The target is a DUF5085 domain-containing protein from Staphylococcus.

Target sequence: MNQHGLSNMMYKNLVYKEYLDIPLDEMGDYLTDFLKLCAIRELEMKDIVIAKITQITLDQHINVTFYIPITNLHIPDEQVNFRSYLIIEEMLHGRIKNQNYEQEETQVIEDFNYFARENDFKIISPYYHIINYHENFNRVDIKTKIMEME

Starting minibinder sequence: EEFVEVSLEELGFSEEESKEILEKAEKVLGEEPDLDEIVAFLKEQGGEPAAPDLSPEMLKDANEAVAVEFPDGTLFAFLEGEDNFKVYKAKPN

In silico complex, binder last:
């Protein structure tokens, strides 16, 4: 009954890199850096990037982790790390489709918090941004995990 | 292929290696275990990163996982969730 509006994330065999304390408006440059690191290593990347954003400071800096599922195998090194799985079940799901990314993102997050409060759920994970990099970043899925309050 | 949940003490190291490893593992696995350090440590012990199929039950409450395979076919899987951490071991048939 309660599962019809919920979503899951499950990705296998990923590379990742964390970037700390970067300007939010430069996130695309850091993603480009990570994509170059993967390309040099001849990683067979799937067409999806998952960005986990864990902090936003008052001066608009973030910590972000980019994950990319791959079809070959990577032995982690100093710049590019590895995960066998990234899994999150029972997630709220929103989508950004237009040219006003920041406003749409804010609205999606507000909708998540409203839904959680109205239905006695707690948001218990960071916000994940799922980006199809064959498309313009204007079409991004945002997901976060919920748990029923006691 | 059959994974069984284990404790860190059951990783099968010698007594002297176990003490050093336990001290290092306690740093890694305290309240916020670092999966990258676990992979690096097991790689030094002869393991290689792997991406085996894990059951939905093993993945249930996990957010991230790493797996390492040893030359004898032994697999370890480390699963980290929001408030939990579990270790599984499988041996070849």
């Amino acid at each position: 009954m309660n599962q019809h509006g919920l979503s899951n994330m499950m990705y296998k065999n990923l590379v990742y890199k964390e970037y700390l304390d970067i300007p939010l408006d430069e996130m695309g440059d850091y993603l480009t850096d990570f994509l170059k690191l993967c390309a040099i290593r001849e990683l067979e990347m799937k067409d999806i990037v998952i960005a986990k954003i864990t902090q936003i400071t008052l001066d608009q800096h973030i910590n972000v982790t980019f994950y990319i599922p791959i079809t070959n195998l990577h032995i982690p090194d100093e710049q590019v790390n590895f995960r066998s799985y990234l899994i999150i079940e029972e997630m709220l799901h929103g989508r950004i489709k237009n040219q006003n990314y920041e406003q749409e993102e804010t609205q999606v997050i507000e909708d998540f918090n409203y839904f959680a409060r109205e239905n006695d759920f707690k948001i218990i994970s960071p916000y994940y941004h799922i980006i199809n990099y064959h498309e313009n970043f204007n079409r991004v899925d945002i997901k976060t995990k919920i748990m029923e309050m006691e | 292929e059959e994974f069984v949940e284990v404790s860190l003490e059951e990783l099968g190291f010698s007594e002297e290696e176990s003490k050093e490893i336990l001290e290092k593992a306690e740093k890694v696995l305290g309240e916020e275990p670092d999966l990258d350090e676990i992979v690096a440590f097991l790689k030094e012990q002869g393991g290689e990163p792997a991406a085996p199929d894990l059951s939905p039950e093993m993945l249930k409450d996990a957010n991230e996982a790493v797996a390492v395979e040893f030359p004898d076919g032994t697999l370890f899987a480390f699963l980290e969730g929001e408030d939990n951490f579990k270790v599984y071991k499988a041996k070849p048939n």

All structures and binding effects described here are inferred by computation rather than observed in experiments.

The starting binder is the first template, the best design so far, against which a new design is judged. The first mutation is alanine 50 to glutamate, in a binder loop whose backbone hydrogen-bonds to the target's Ser84. This design is predicted to underperform the template by a wide margin. No reliable bound arrangement emerges, perhaps because a charged side chain is poorly suited to a place near the target's nonpolar Leu73.

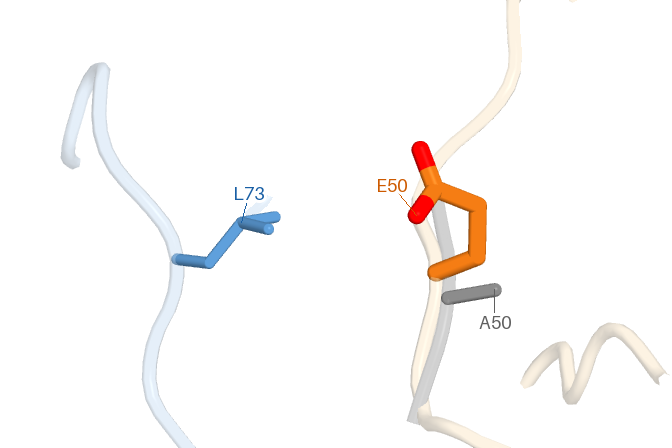
Alanine 50 to glutamate beside the target's Leu73, with the old side chain gray, the new one orange and target residues blue. Only one of the repeated predictions is pictured each time, with dashes for its possible hydrogen bonds; a bond that most other predictions lack is treated as absent in the text.

The binder's loop residue Ala62 only grazes the target's Ile87. Were the binder to take on alanine 62 to valine, the predicted result would be an improvement in binding. Valine still only grazes Ile87, but the binder's Ala65 now packs against the target's Tyr85, so the benefit may come from better seating of the adjoining strand. This design becomes the template.

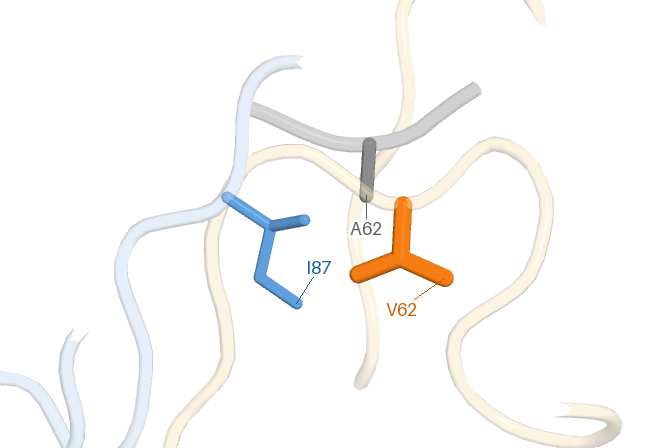
Alanine 62 to valine, with the target's Ile87.

The next design combines serine 7 to glutamate, alanine 50 to valine, alanine 51 to proline and aspartate 53 to glutamate. Ser7 has no lasting target contact and Ala50 bonds to Ser84. Ala51 hydrogen-bonds through its backbone to the target's Lys12 and packs against Lys12 and Asn13, while Asp53 forms a salt bridge with Lys12. Together these mutations probably impair binding severely, and the complex cannot be modelled reliably. Proline restricts the backbone and could distort this loop, but its effect is not isolated.

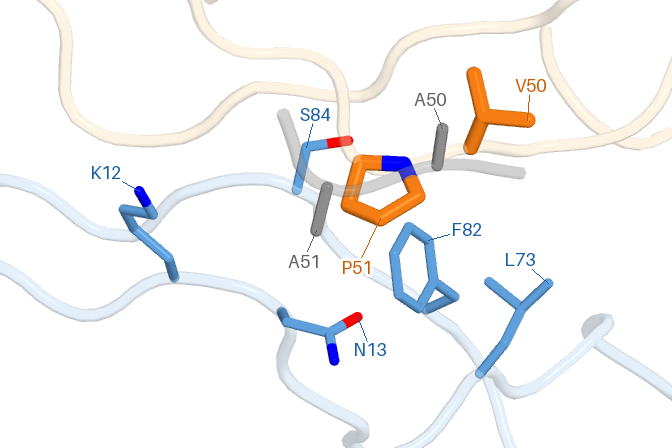
Alanine 51 to proline and alanine 50 to valine, with the target's Lys12, Asn13, Leu73, Phe82 and Ser84.

In the binder's second helix, Leu35 packs against the target's Arg83. After leucine 35 to arginine, predicted binding deteriorates sharply, leaving no dependable model of the complex. Leucine can lie along the hydrocarbon portion of Arg83, whereas a second arginine probably brings like charges together.

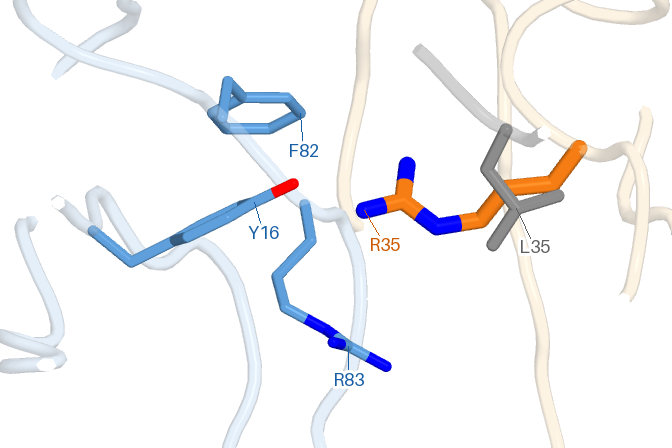
Leucine 35 to arginine, with the target's Tyr16, Phe82 and Arg83.

Farther along that helix, Lys43 packs against the target's Ile75. The short version for lysine 43 to methionine: likely no change in binding. Methionine touches both Ile75 and Pro76, as suits a flexible nonpolar side chain, but the added contact brings no clear advantage. The template keeps its lysine.

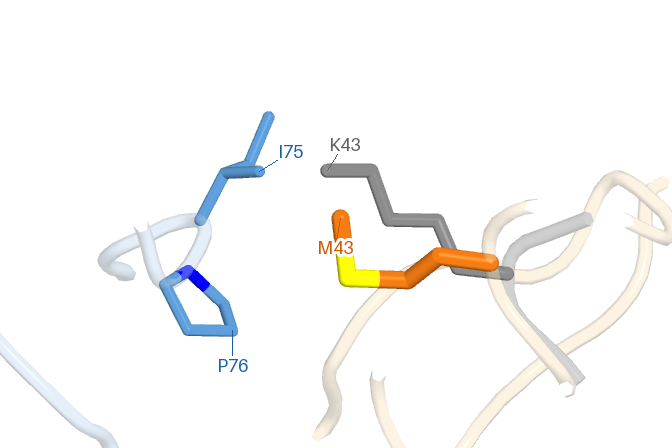
Lysine 43 to methionine, with the target's Ile75 and Pro76.

Here the binder carries valine 39 to leucine, alanine 51 to proline, proline 52 to leucine and asparagine 63 to isoleucine. In the template, Val39 rests on the target's Pro76, Ala51 meets Lys12 and Asn13, and the backbone of Pro52 bonds to Tyr85. Asn63, in the binder's first strand, bonds to the backbone of Ile87 through both its own backbone and its side chain. The design is predicted to fall far short of the template, with no trustworthy placement on the target. Isoleucine cannot make the side-chain hydrogen bond, and moving the proline may reshape the loop; either could contribute.

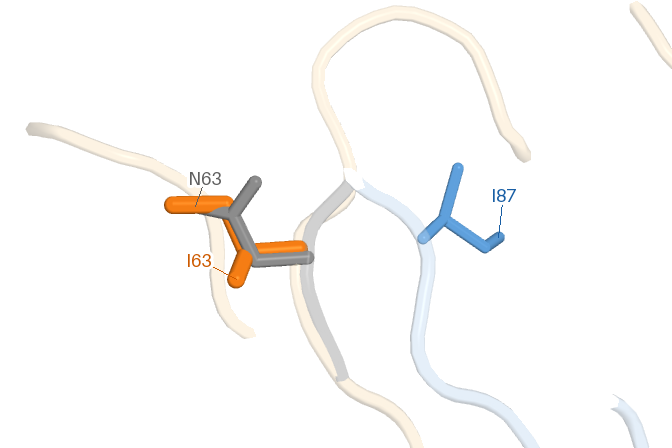
Asparagine 63 to isoleucine, with the target's Ile87.

Another design joins valine 28 to alanine, lysine 43 to methionine, alanine 67 to isoleucine and valine 87 to alanine. Neither valine has a lasting target contact, Lys43 touches Ile75, and the backbone of Ala67, in the first strand, bonds to Ser84. With these mutations, binding would be expected to improve. Ile67 keeps the backbone bond and adds packing against the target's Ser84 and Tyr85, Met43 again reaches Pro76, and Ala51 gains contact with Ser84. Because Met43 alone made little difference, Ile67 is a plausible contributor, being nonpolar and well suited to a strand, although no design tests it alone. All four mutations enter the template.

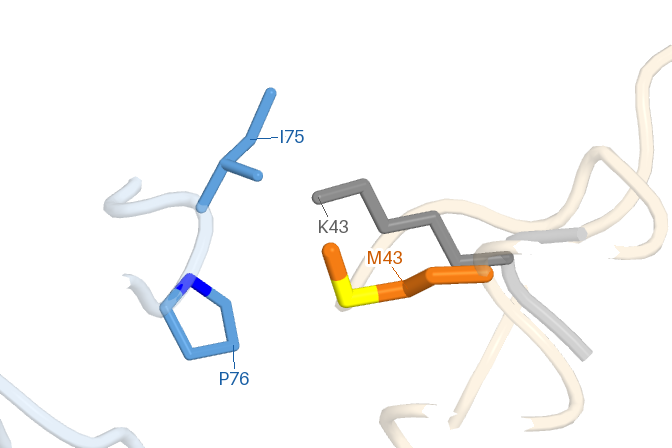
Lysine 43 to methionine, with the target's Ile75 and Pro76.

Now consider aspartate 36 to asparagine, valine 62 to leucine, glutamate 64 to lysine and alanine 65 to glycine. The helix residue Asp36 bonds to the target's Tyr16 and forms a salt bridge with Arg83, and Val62 brushes Ile87. Glu64 forms salt bridges with Lys52 and Arg83, bonds to Tyr67 and packs against Arg83 and Leu86. Ala65 pairs with the backbone of Ser84 and Tyr85 and packs against the latter. This combination probably weakens binding greatly.

The modelled binder shifts: Asn36 turns to the target's Asp77, Leu62 brushes Tyr85, Lys64 scarcely reaches Arg83, and Gly65 keeps only the Ser84 pairing. New contacts form elsewhere, but Leu35 leaves Arg83, and Met43 and Pro49 leave Pro76. Removing the acidic partners of Arg83 is a likely cause, though glycine may also loosen the strand.

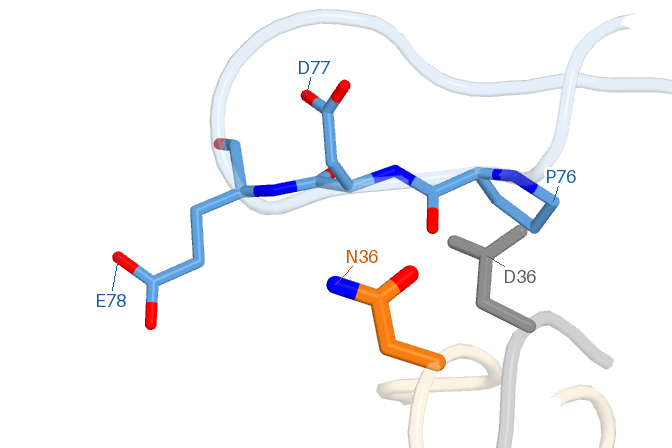
Aspartate 36 to asparagine, with the old binder laid onto the new pose and the target's Pro76, Asp77 and Glu78.

The next mutations are proline 49 to isoleucine, aspartate 53 to tyrosine, leucine 54 to glutamate and isoleucine 67 to leucine. Pro49 lies against the target's Ile75, Pro76 and Phe82, and Asp53 pairs with Lys12. Leu54 and Ile67 both pack against Tyr85, while their backbones bond to Tyr85 and Ser84, respectively. Predicted binding deteriorates steeply, and no convincing complex forms. The design removes a salt bridge partner and puts charge beside an aromatic ring, but the individual costs cannot be separated.

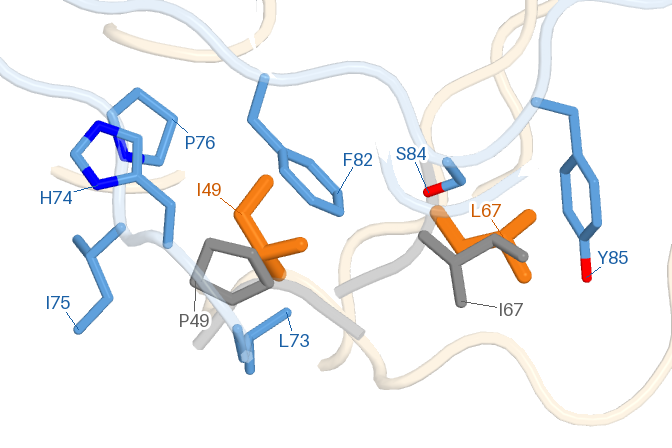
Proline 49 to isoleucine and isoleucine 67 to leucine, with the target's Leu73 through Pro76, Phe82, Ser84 and Tyr85.

A further design has alanine 50 to leucine, leucine 54 to tryptophan, asparagine 63 to glutamine and valine 66 to asparagine. The original residues contact the target's Ser84, Tyr85, Ile87 and Arg83, in that order. In short, binding is likely worse. Positions 50, 54 and 63 keep their backbone bonds, but Trp54 does not pack against Tyr85 and Gln63 lacks the side-chain bond to Ile87. Asn66 stays against Arg83 and adds hydrogen bonds to it and to the Phe82 backbone. These apparently fail to offset the losses, which include Ala51's bond to Lys12 and the packing of Glu64 on Arg83 and Ile67 on Ser84.

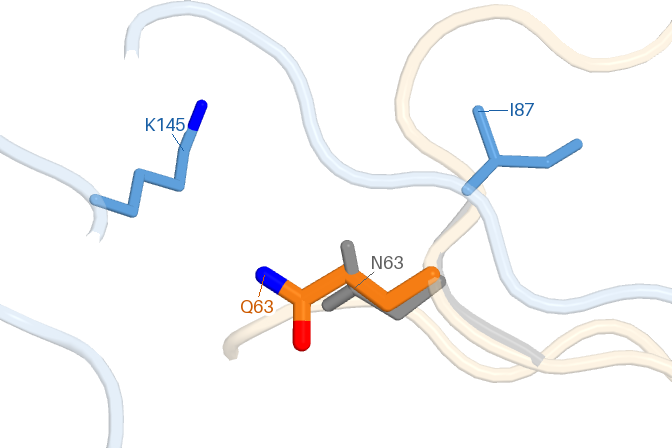
Asparagine 63 to glutamine, with the target's Ile87 and Lys145.

Here the binder carries proline 52 to leucine, aspartate 53 to asparagine, asparagine 63 to aspartate and glutamate 80 to leucine. The first three original residues bond to the target's Tyr85, Lys12 and Ile87, respectively; Glu80 has no lasting contact. The design is predicted to bind far less well than the template. Leu52 and Asp63 keep their backbone bonds, and Leu80 remains off the target. However, Asn53 offers Lys12 only a neutral hydrogen bond, and the Asp63 side chain cannot donate one to Ile87. Ala51 loses its Lys12 bond and Ser84 contact, and Ile67 leaves Tyr85, suggesting a looser fit overall.

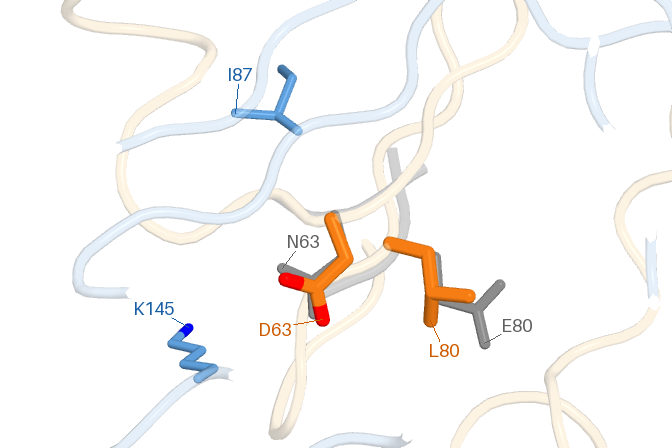
Asparagine 63 to aspartate and glutamate 80 to leucine, with the target's Ile87 and Lys145.

Next come alanine 51 to glycine, valine 62 to glycine, alanine 65 to arginine and glutamate 82 to arginine. Ala51 sits against the target's Lys12, Asn13 and Ser84, Val62 grazes Ile87, Ala65 pairs with Ser84 and Tyr85, and Glu82 lightly touches Ile124 and Lys145. Were the binder to adopt these mutations, the expected result would be a large loss of binding. Its position on the target becomes uncertain. The glycines may add too much flexibility, Arg65 may crowd the paired strands, and Arg82 may repel Lys145.

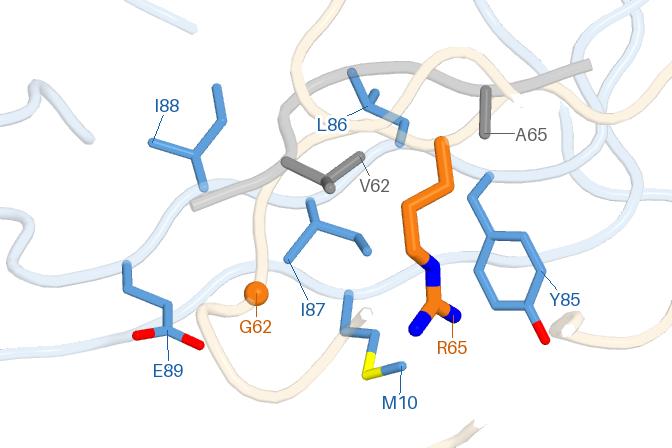
Alanine 65 to arginine and valine 62 to glycine, laid onto the earlier design's pose, with the target's Met10 and Tyr85 through Glu89.

The following design makes methionine 43 to glutamate, alanine 51 to leucine, valine 62 to alanine and asparagine 63 to valine. Met43 covers the target's Ile75 and Pro76, Ala51 fits against Lys12, Asn13 and Ser84, and Val62 and Asn63 lie by Ile87. These mutations probably impair binding greatly, and no reliable complex results. Besides undoing the favorable Val62, they put an acid on a nonpolar patch, enlarge a closely packed residue and remove a hydrogen-bonding side chain, any of which could matter.

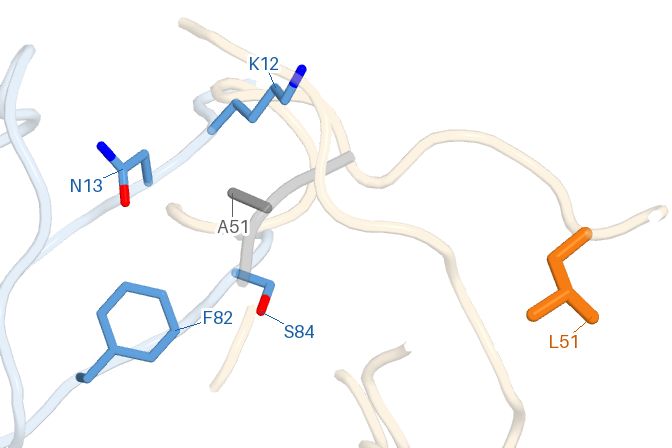
Alanine 51 to leucine, laid onto the earlier design's pose, with the target's Lys12, Asn13, Phe82 and Ser84.

The binder's loop residue Pro49 nestles against the target's Ile75, Pro76 and Phe82. After proline 49 to phenylalanine alone, computed binding deteriorates drastically, with no well-defined bound position. Phenylalanine is also nonpolar, so the site probably depends on proline's compact shape or its restraint of the backbone. The earlier design containing Ile49 is consistent with this.

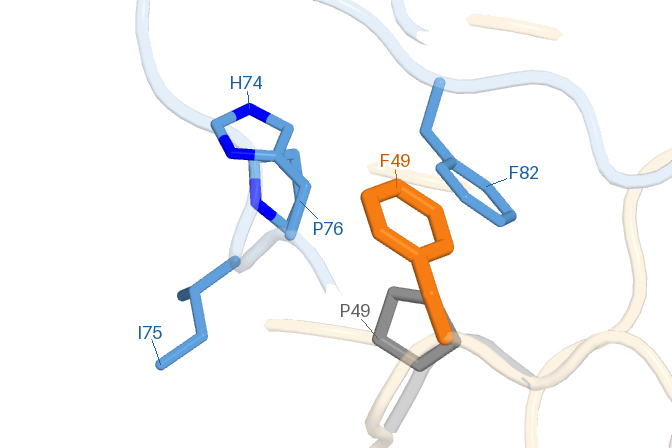
Proline 49 to phenylalanine, with the target's His74, Ile75, Pro76 and Phe82.

Another combination is leucine 35 to lysine, alanine 50 to isoleucine, aspartate 53 to glutamate and alanine 65 to valine. The original residues meet the target's Arg83, Ser84, Lys12 and the Ser84–Tyr85 segment, respectively. The short version: likely much worse binding. No credible complex emerges. Lys35 brings positive charge beside Arg83, as Arg35 did, although the larger side chains at the other positions may also interfere.

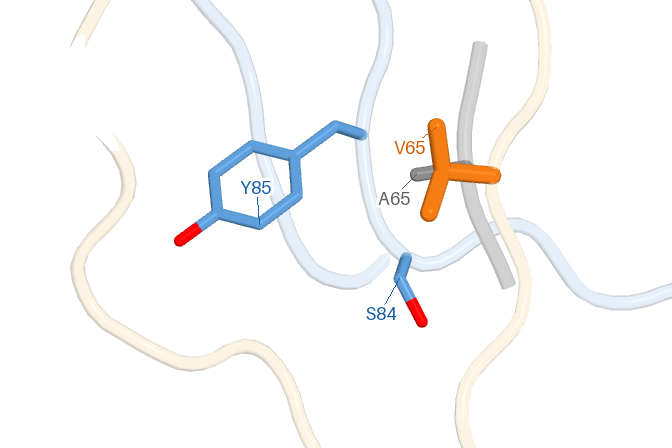
Alanine 65 to valine, with the target's Ser84 and Tyr85.

Here the binder carries phenylalanine 76 to valine, in its second strand, where Phe76 makes no lasting target contact. This design is predicted to outperform the template in binding. Val76 also stays off the target, and the binder's Glu64 actually loses its links to Lys52 and Tyr67. The contacts do not explain the gain, which may arise within the binder's own fold. The mutation is kept.

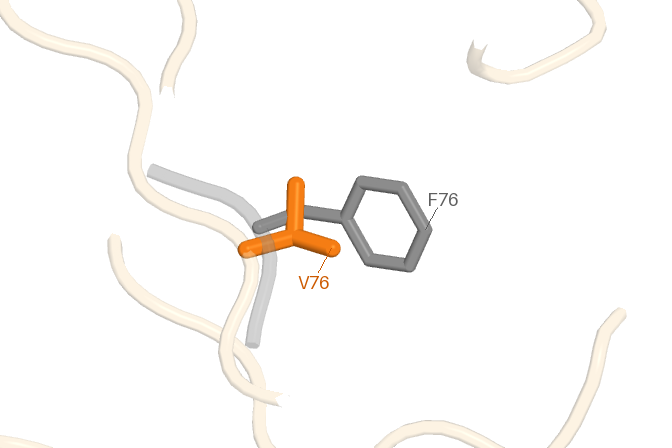
Phenylalanine 76 to valine, with no target residue close enough to be drawn.

This design is the best overall and is predicted to bind far better than the starting binder, with a confidently modelled interface. It carries Ala28, Met43, Val62, Ile67, Val76 and Ala87.

Final sequence: EEFVEVSLEELGFSEEESKEILEKAEKALGEEPDLDEIVAFLMEQGGEPAAPDLSPEMLKDVNEAVIVEFPDGTLVAFLEGEDNFKAYKAKPN

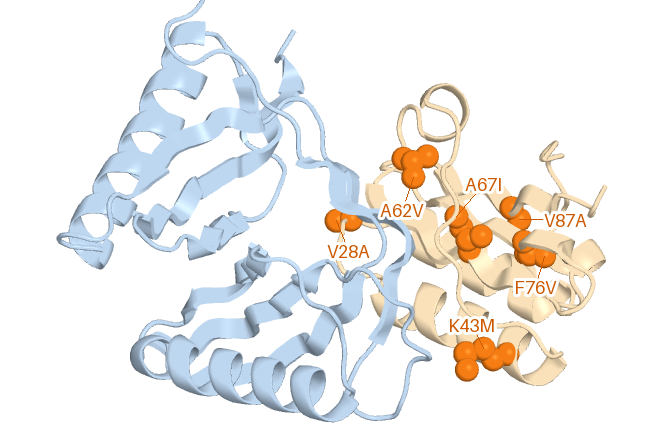
The whole final complex, with the target pale blue, the binder pale orange and side chains that differ from the start as orange spheres.

The predictions favor a binder whose strand at positions 63 to 67 pairs with the target's Ser84 to Ile87, supported by backbone bonds from the loop at positions 50 to 54. The target's Tyr85 is best met by nonpolar side chains: Leu54, Leu59, a small Ala65 and Ile67. Its Arg83 is served by acidic Asp36 and Glu64, with Leu35 and Val66 alongside, and its Lys12 by Asp53. The patch formed by Ile75, Pro76 and Phe82 favors Pro49, with methionine or lysine at position 43. Alanines at 50 and 51 and the hydrogen-bond donor Asn63 are worth preserving, though much of that evidence comes from combined mutations.

The clearest things to avoid are positive charge at binder position 35, an acid at 50 and a bulky aromatic ring at 49. Predicted gains come instead from modest nonpolar substitutions that leave the backbone pairing intact, including Val62 at the edge of the interface and Val76 away from it.